# Mutating a minibinder against a HicB-like antitoxin

The target is a HicB-like antitoxin domain-containing protein from Terriglobia. Its binding site spans β-strands, their adjoining loops and a neighbouring helical surface.

Target sequence: MEHYQALFEPDRKAGGYVVTFPDFGYGVTQGETDEEAMDMAQDLLMLTIGDYIREGKQLPAPSRRRRAKFRCVLLPALQSAKVDLYTAFLAAGLKKAEFARRIGIPKTHIERLFSLRHHSRLDQIEAALRVLGKRLHVEVRPAA

Starting 63-residue minibinder: MSELEERLDRVLSSFEGLPRESIRRSAERFAGRDLEVLVERMEEGQRRGNFRSVFSYLRRKMQ

All structures and binding changes here are computed by a model, not measured. Mutations are in the binder, and each variant is compared with its parent, the best design so far.

## R25Y

What happens when tyrosine replaces Arg25 in the binder's helix 2?

The mutation is predicted to be damaging and is dropped. Arg25 lies against the target's Gly25 and Tyr26, whereas the tyrosine variant cannot be placed reliably. A rigid ring may be hard to accommodate so near the target's backbone.

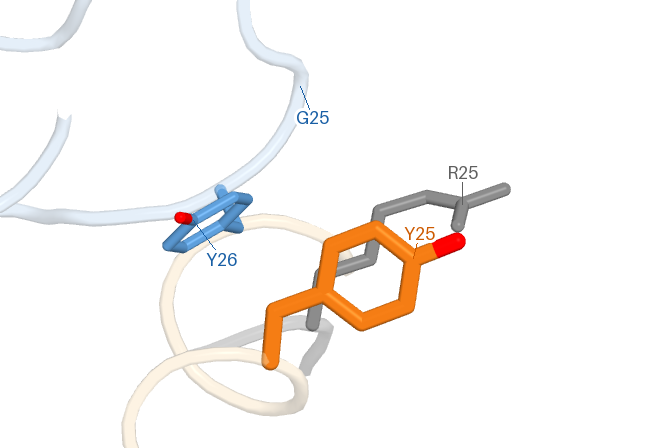
R25Y beside the target's Gly25 and Tyr26, with the old side chain gray, the new one orange and target residues blue. These views use one predicted model apiece and draw its polar contacts as dashes; the discussion ignores those that don't recur across predictions.

## R52K

Does it matter whether arginine or lysine occupies position 52 in helix 4?

Lysine is predicted to be highly advantageous, and this variant becomes the parent. Arg52 hydrogen-bonds to the backbone of target Ala14 and touches Glu32. Lys52 keeps that bond, settles against Ala14 and forms a salt bridge with Glu32, suggesting that its compact charged tip fits better between them. Binder Leu18 and Pro19 also gain contacts, while Arg29 loses some packing.

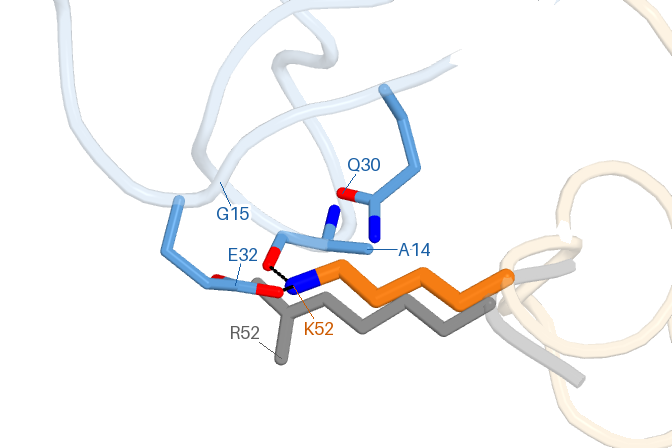
R52K with the target's Ala14, Gly15, Gln30 and Glu32.

## G49E

How does glutamate fare in place of Gly49, in the loop before helix 4?

It is predicted to be severely damaging, so glycine stays. Gly49 only grazes the target's Lys13 and Ala14, yet the variant has no dependable binding pose. The loop may need backbone angles that glycine adopts most easily.

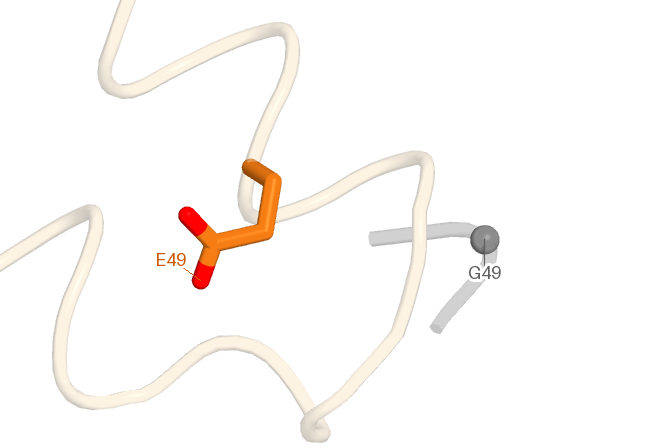
G49E laid onto the parent's pose.

## M62L

Can leucine stand in for Met62 at the end of helix 4?

The swap is predicted to be damaging and is set aside. Methionine reaches the target's Leu44, Leu47 and Thr48; leucine keeps only Leu47 of these and picks up Tyr26. A shorter, branched chain seems to cover this largely hydrophobic patch less well.

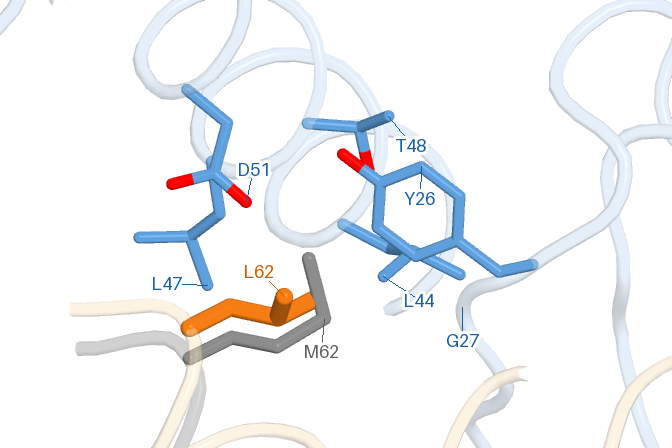
M62L among the target's Tyr26, Leu44, Leu47 and Thr48.

## S22R

What does arginine do in place of Ser22 in helix 2?

Severe damage is predicted, and the parent stands. Serine sits against target Thr20, while the arginine variant yields no credible complex. There is probably too little room for a long side chain.

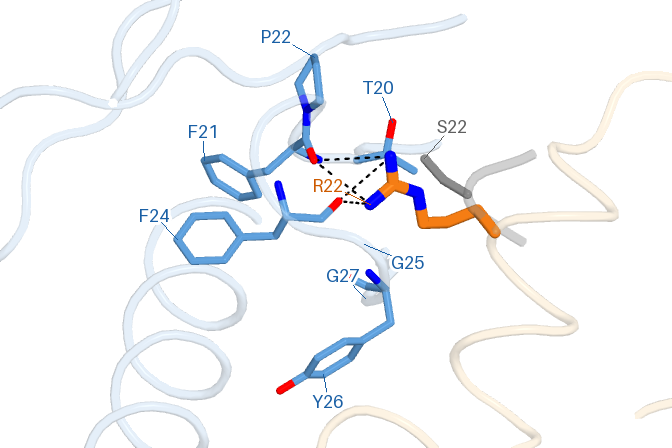
S22R near the target's Thr20, Phe21, Tyr26 and Gly27.

## G49V

How does an uncharged residue, valine, fare at loop position 49?

Valine is predicted to be strongly damaging and is discarded. Glycine's light contact with target Lys13 and Ala14 again gives way to an uncertain pose. Since charged and hydrophobic replacements both suffer, loop geometry is a likelier cause than charge.

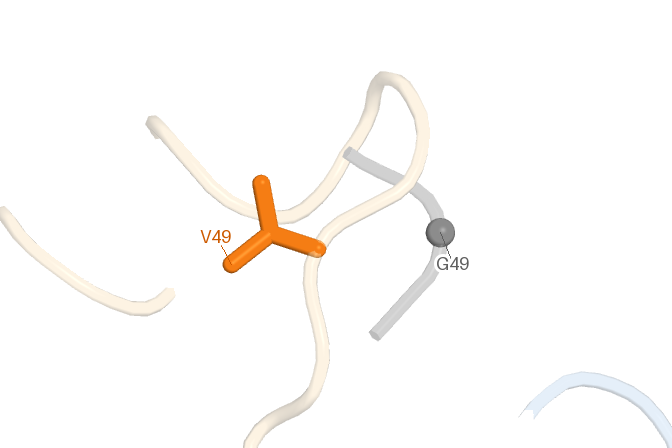
G49V superimposed on the parent's pose.

## F55D

What follows from exchanging Phe55 in helix 4 for aspartate?

The prediction is heavily damaging, so the parent is unchanged. Phenylalanine covers the target's Val18, Val28 and Gln30; with aspartate, no trustworthy arrangement emerges. A short carboxylate presumably cannot cover the valines and is costly to bury beside them.

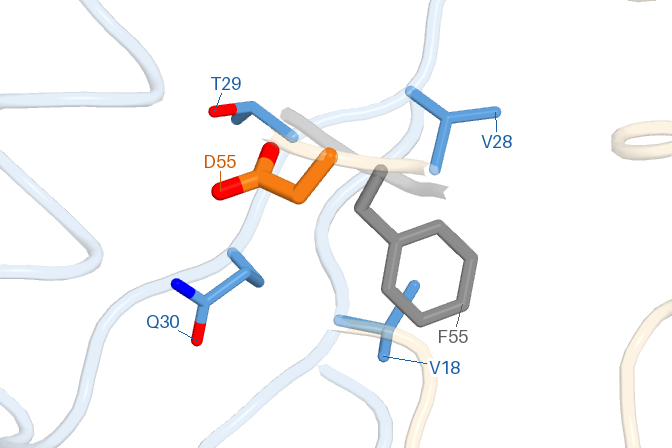
F55D with the target's Val18, Val28, Thr29 and Gln30.

## F55Y

And what of tyrosine at position 55?

This mutation is predicted to be advantageous and is carried forward. Tyrosine keeps the ring's contacts with target Val18, Val28 and Gln30. Elsewhere, binder Leu18 moves from target Asp11 and Val18 to Leu7, and binder Pro19 leaves Glu9. The hydroxyl makes no identified hydrogen bond, so the contacts do not clearly explain the gain.

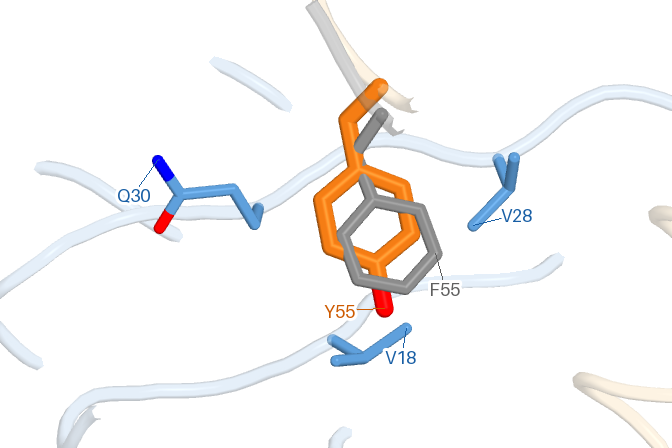
F55Y against the target's Val18, Val28 and Gln30.

## S22A

What is the effect of removing the hydroxyl from the binder's Ser22?

Alanine is predicted to be tolerated, with no clear gain, so serine remains. Both residues touch the target's Thr20 and Tyr26. Small size appears to matter more here than polarity.

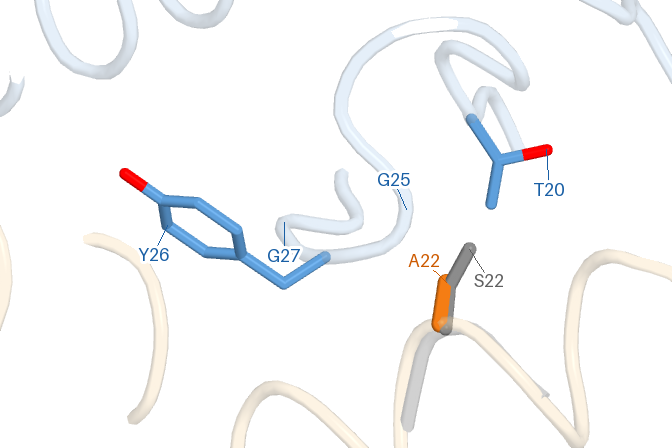
S22A beside the target's Thr20, Gly25, Tyr26 and Gly27.

## M62H

How does histidine compare with the binder's Met62?

It is predicted to be damaging and is not kept. Histidine retains target Leu47 and Thr48, adds Tyr26 and hydrogen-bonds to Asp51, but loses Leu44. Binder Leu18 also leaves target Leu7. Both replacements for Met62 give up Leu44, suggesting that this hydrophobic contact outweighs the new polar one.

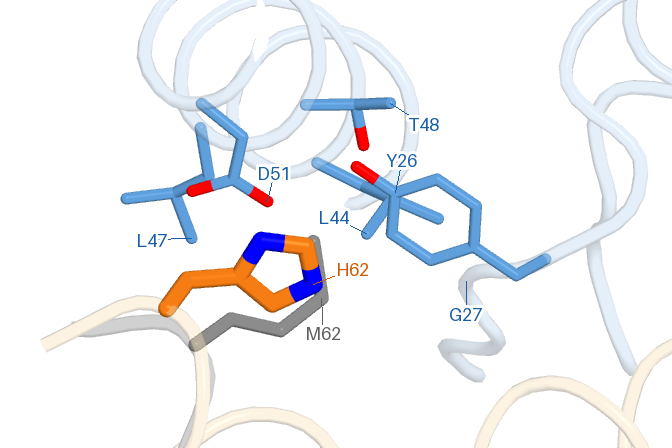
M62H with the target's Tyr26, Leu44, Leu47, Thr48 and Asp51.

## E21R

What comes of reversing the charge of Glu21 in helix 2?

The reversal is predicted to be damaging, leaving the parent in place. Glutamate just brushes target Gly25, and arginine finds no lasting partner. Binder Leu18 and Pro19 return to the contacts they made before F55Y. That shift may matter, but the local contacts explain little.

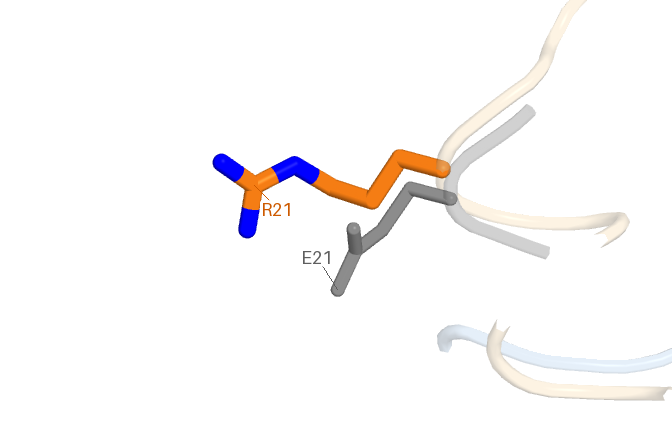
E21R on the binder.

## P19I/S56R

What happens with isoleucine at position 19 in helix 2 and arginine at 56 in helix 4?

Together they are predicted to be advantageous, and both enter the parent. Pro19 touches target Val18, while Ile19 also reaches Glu9. Ser56 has no consistent partner, and Arg56 only skims target Gln30. Binder Lys52 regains its hold on Ala14, which had lapsed, and Leu58 replaces Ile23 against target Val28. Isoleucine may cover the strand surface better, but neither mutation can be credited separately.

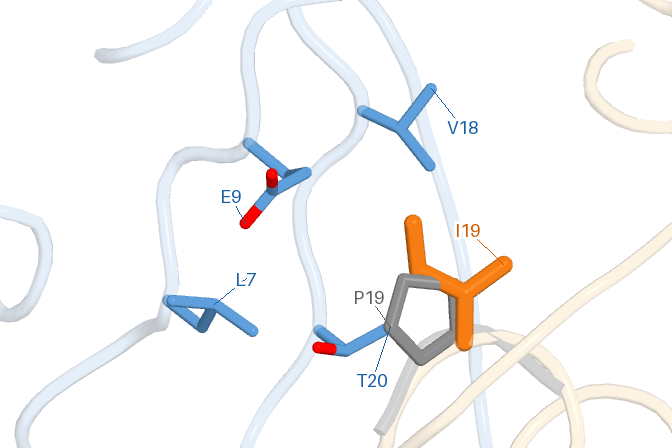
P19I near the target's Leu7, Glu9, Val18 and Thr20.

## L18K/N50E

How does the binder respond to lysine at 18 in helix 2 and glutamate at loop position 50?

This pair is predicted to be damaging and is left behind. Leu18 nestles among the target's Leu7, Pro22 and Phe70, whereas lysine keeps only Leu7. Glu50 makes less contact with target Ala14 than Asn50 does. The hydrogen bond from binder Lys52 to Ala14 disappears, as does Met62's contact with Tyr26. Putting charge into a hydrophobic cluster is a plausible cost, though either mutation could be responsible.

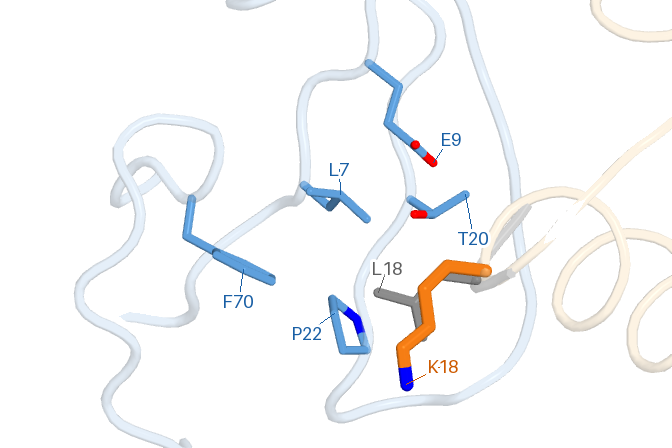
L18K with the target's Leu7, Pro22 and Phe70.

## R25G

What if the binder's Arg25 loses its side chain altogether?

Glycine is predicted to be advantageous, giving a new parent. Contact with target Gly25 and Tyr26 becomes faint, but binder Ile19 now reaches Leu7 and Thr20, and Ser22 hydrogen-bonds to Thr20. Binder Leu58 loosens from Val28. Removing bulk may let helix 2 seat better, which also fits tyrosine's poor showing here.

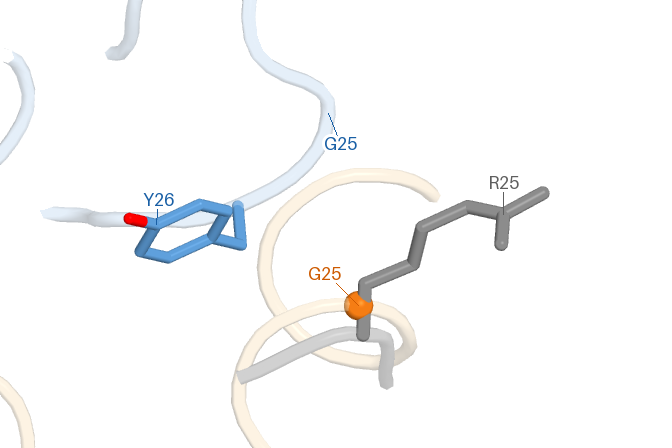
R25G opposite the target's Gly25 and Tyr26.

## S22G/R29K

What do glycine at 22 and lysine at 29, both in helix 2, do together?

They are predicted to be tolerated, with little net change, and are not adopted. Gly22 gives up serine's hydrogen bond to target Thr20 and makes only glancing contacts. Lys29 stays against target Tyr26 and near the like-charged Lys57, but lacks arginine's salt bridges to Asp51 and Glu55. Binder Ile23 regains Val28, which may compensate; the salt bridges do not appear essential in this combination.

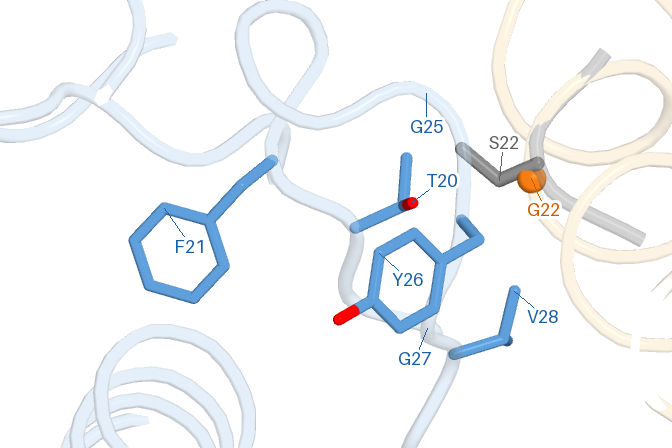
S22G near the target's Thr20, Gly25, Tyr26, Gly27 and Val28.

## L58A

What does shortening Leu58 in helix 4 to alanine do?

A damaging effect is predicted, so leucine is retained. Both residues make only marginal contact with target Val28, and binder Tyr55 even gains Thr29. The interface contacts do not explain the loss; leucine may support the binder's own fold.

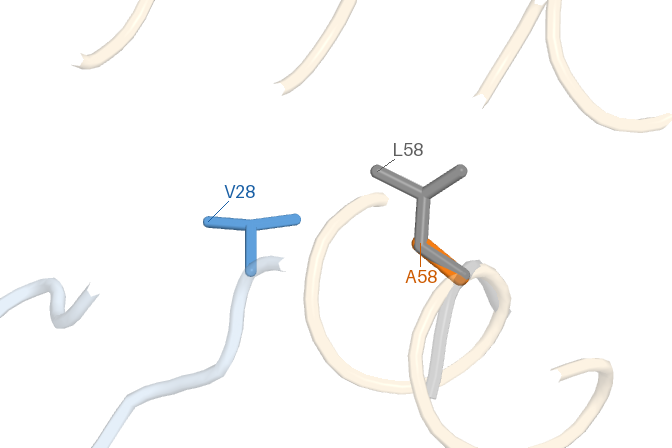
L58A near the target's Val28.

## R10A/E21R

How does E21R fare in the present parent when Arg10 in helix 1 also becomes alanine?

The combination is predicted to be tolerated, about level with the parent, which stays. Neither residue at position 10 engages the target consistently. Arg21 grazes target Pro22 as well as the Gly25 that glutamate brushes. Binder Leu58 regains Val28, while Ile19 loses Leu7 and Thr20, and Ser22 loses its hydrogen bond. The difference from E21R alone could reflect either R10A or the changed parent.

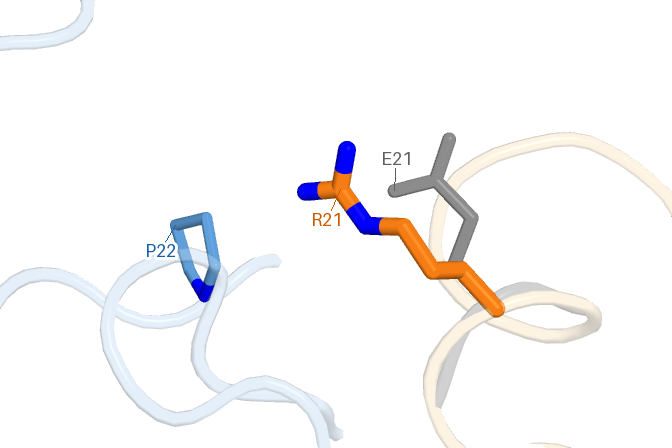
E21R beside the target's Pro22.

## K52Y

How does an aromatic ring perform in place of the binder's Lys52?

Tyrosine is predicted to be damaging and is passed over. It rests against target Ala14 and Gln30 but forfeits lysine's backbone hydrogen bond to Ala14 and salt bridge with Glu32. Packing alone apparently cannot replace a well-placed positive charge.

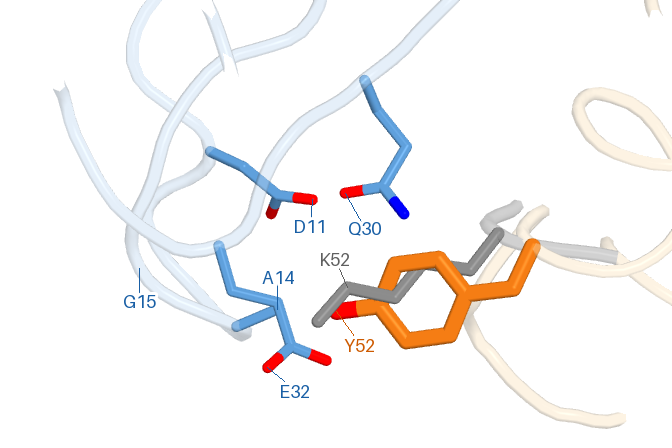
K52Y with the target's Ala14, Gln30 and Glu32.

## The resulting design

The best design carries P19I/R25G/R52K/F55Y/S56R. It is predicted to bind far better than the starting design, with a confidently modelled interface.

Final sequence: MSELEERLDRVLSSFEGLIRESIRGSAERFAGRDLEVLVERMEEGQRRGNFKSVYRYLRRKMQ

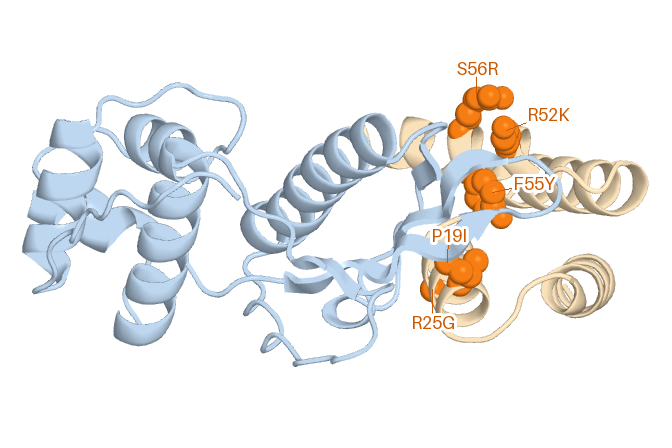
The final complex, with the target pale blue, the binder pale orange and side chains that differ from the start as orange spheres.

## What this target wants from a binder

In helix 4, the predictions favor lysine at 52 to link the target's Ala14 backbone and Glu32, and an aromatic ring at 55, preferably tyrosine, over Val18, Val28 and Gln30. Methionine is preferred at 62, where it reaches target Leu44, Leu47 and Thr48.

In helix 2, they favor small residues facing the target's Thr20 and Tyr26: serine or alanine at 22, and glycine at 25. Hydrophobic Leu18 and Ile19 cover the patch around target Leu7, though their support comes only from paired mutations. The modelled interface also uses the binder's Ser26 to hydrogen-bond to the Gly27 backbone, Arg29 to pair with Asp51 and Glu55, and Arg59 to pair with Asp43; none is tested alone.

The predictions argue against bulk at binder positions 22 and 25, aspartate at 55, tyrosine at 52, and leucine or histidine at 62. They also favor keeping Gly49 and Leu58, which matter despite making little contact with the target.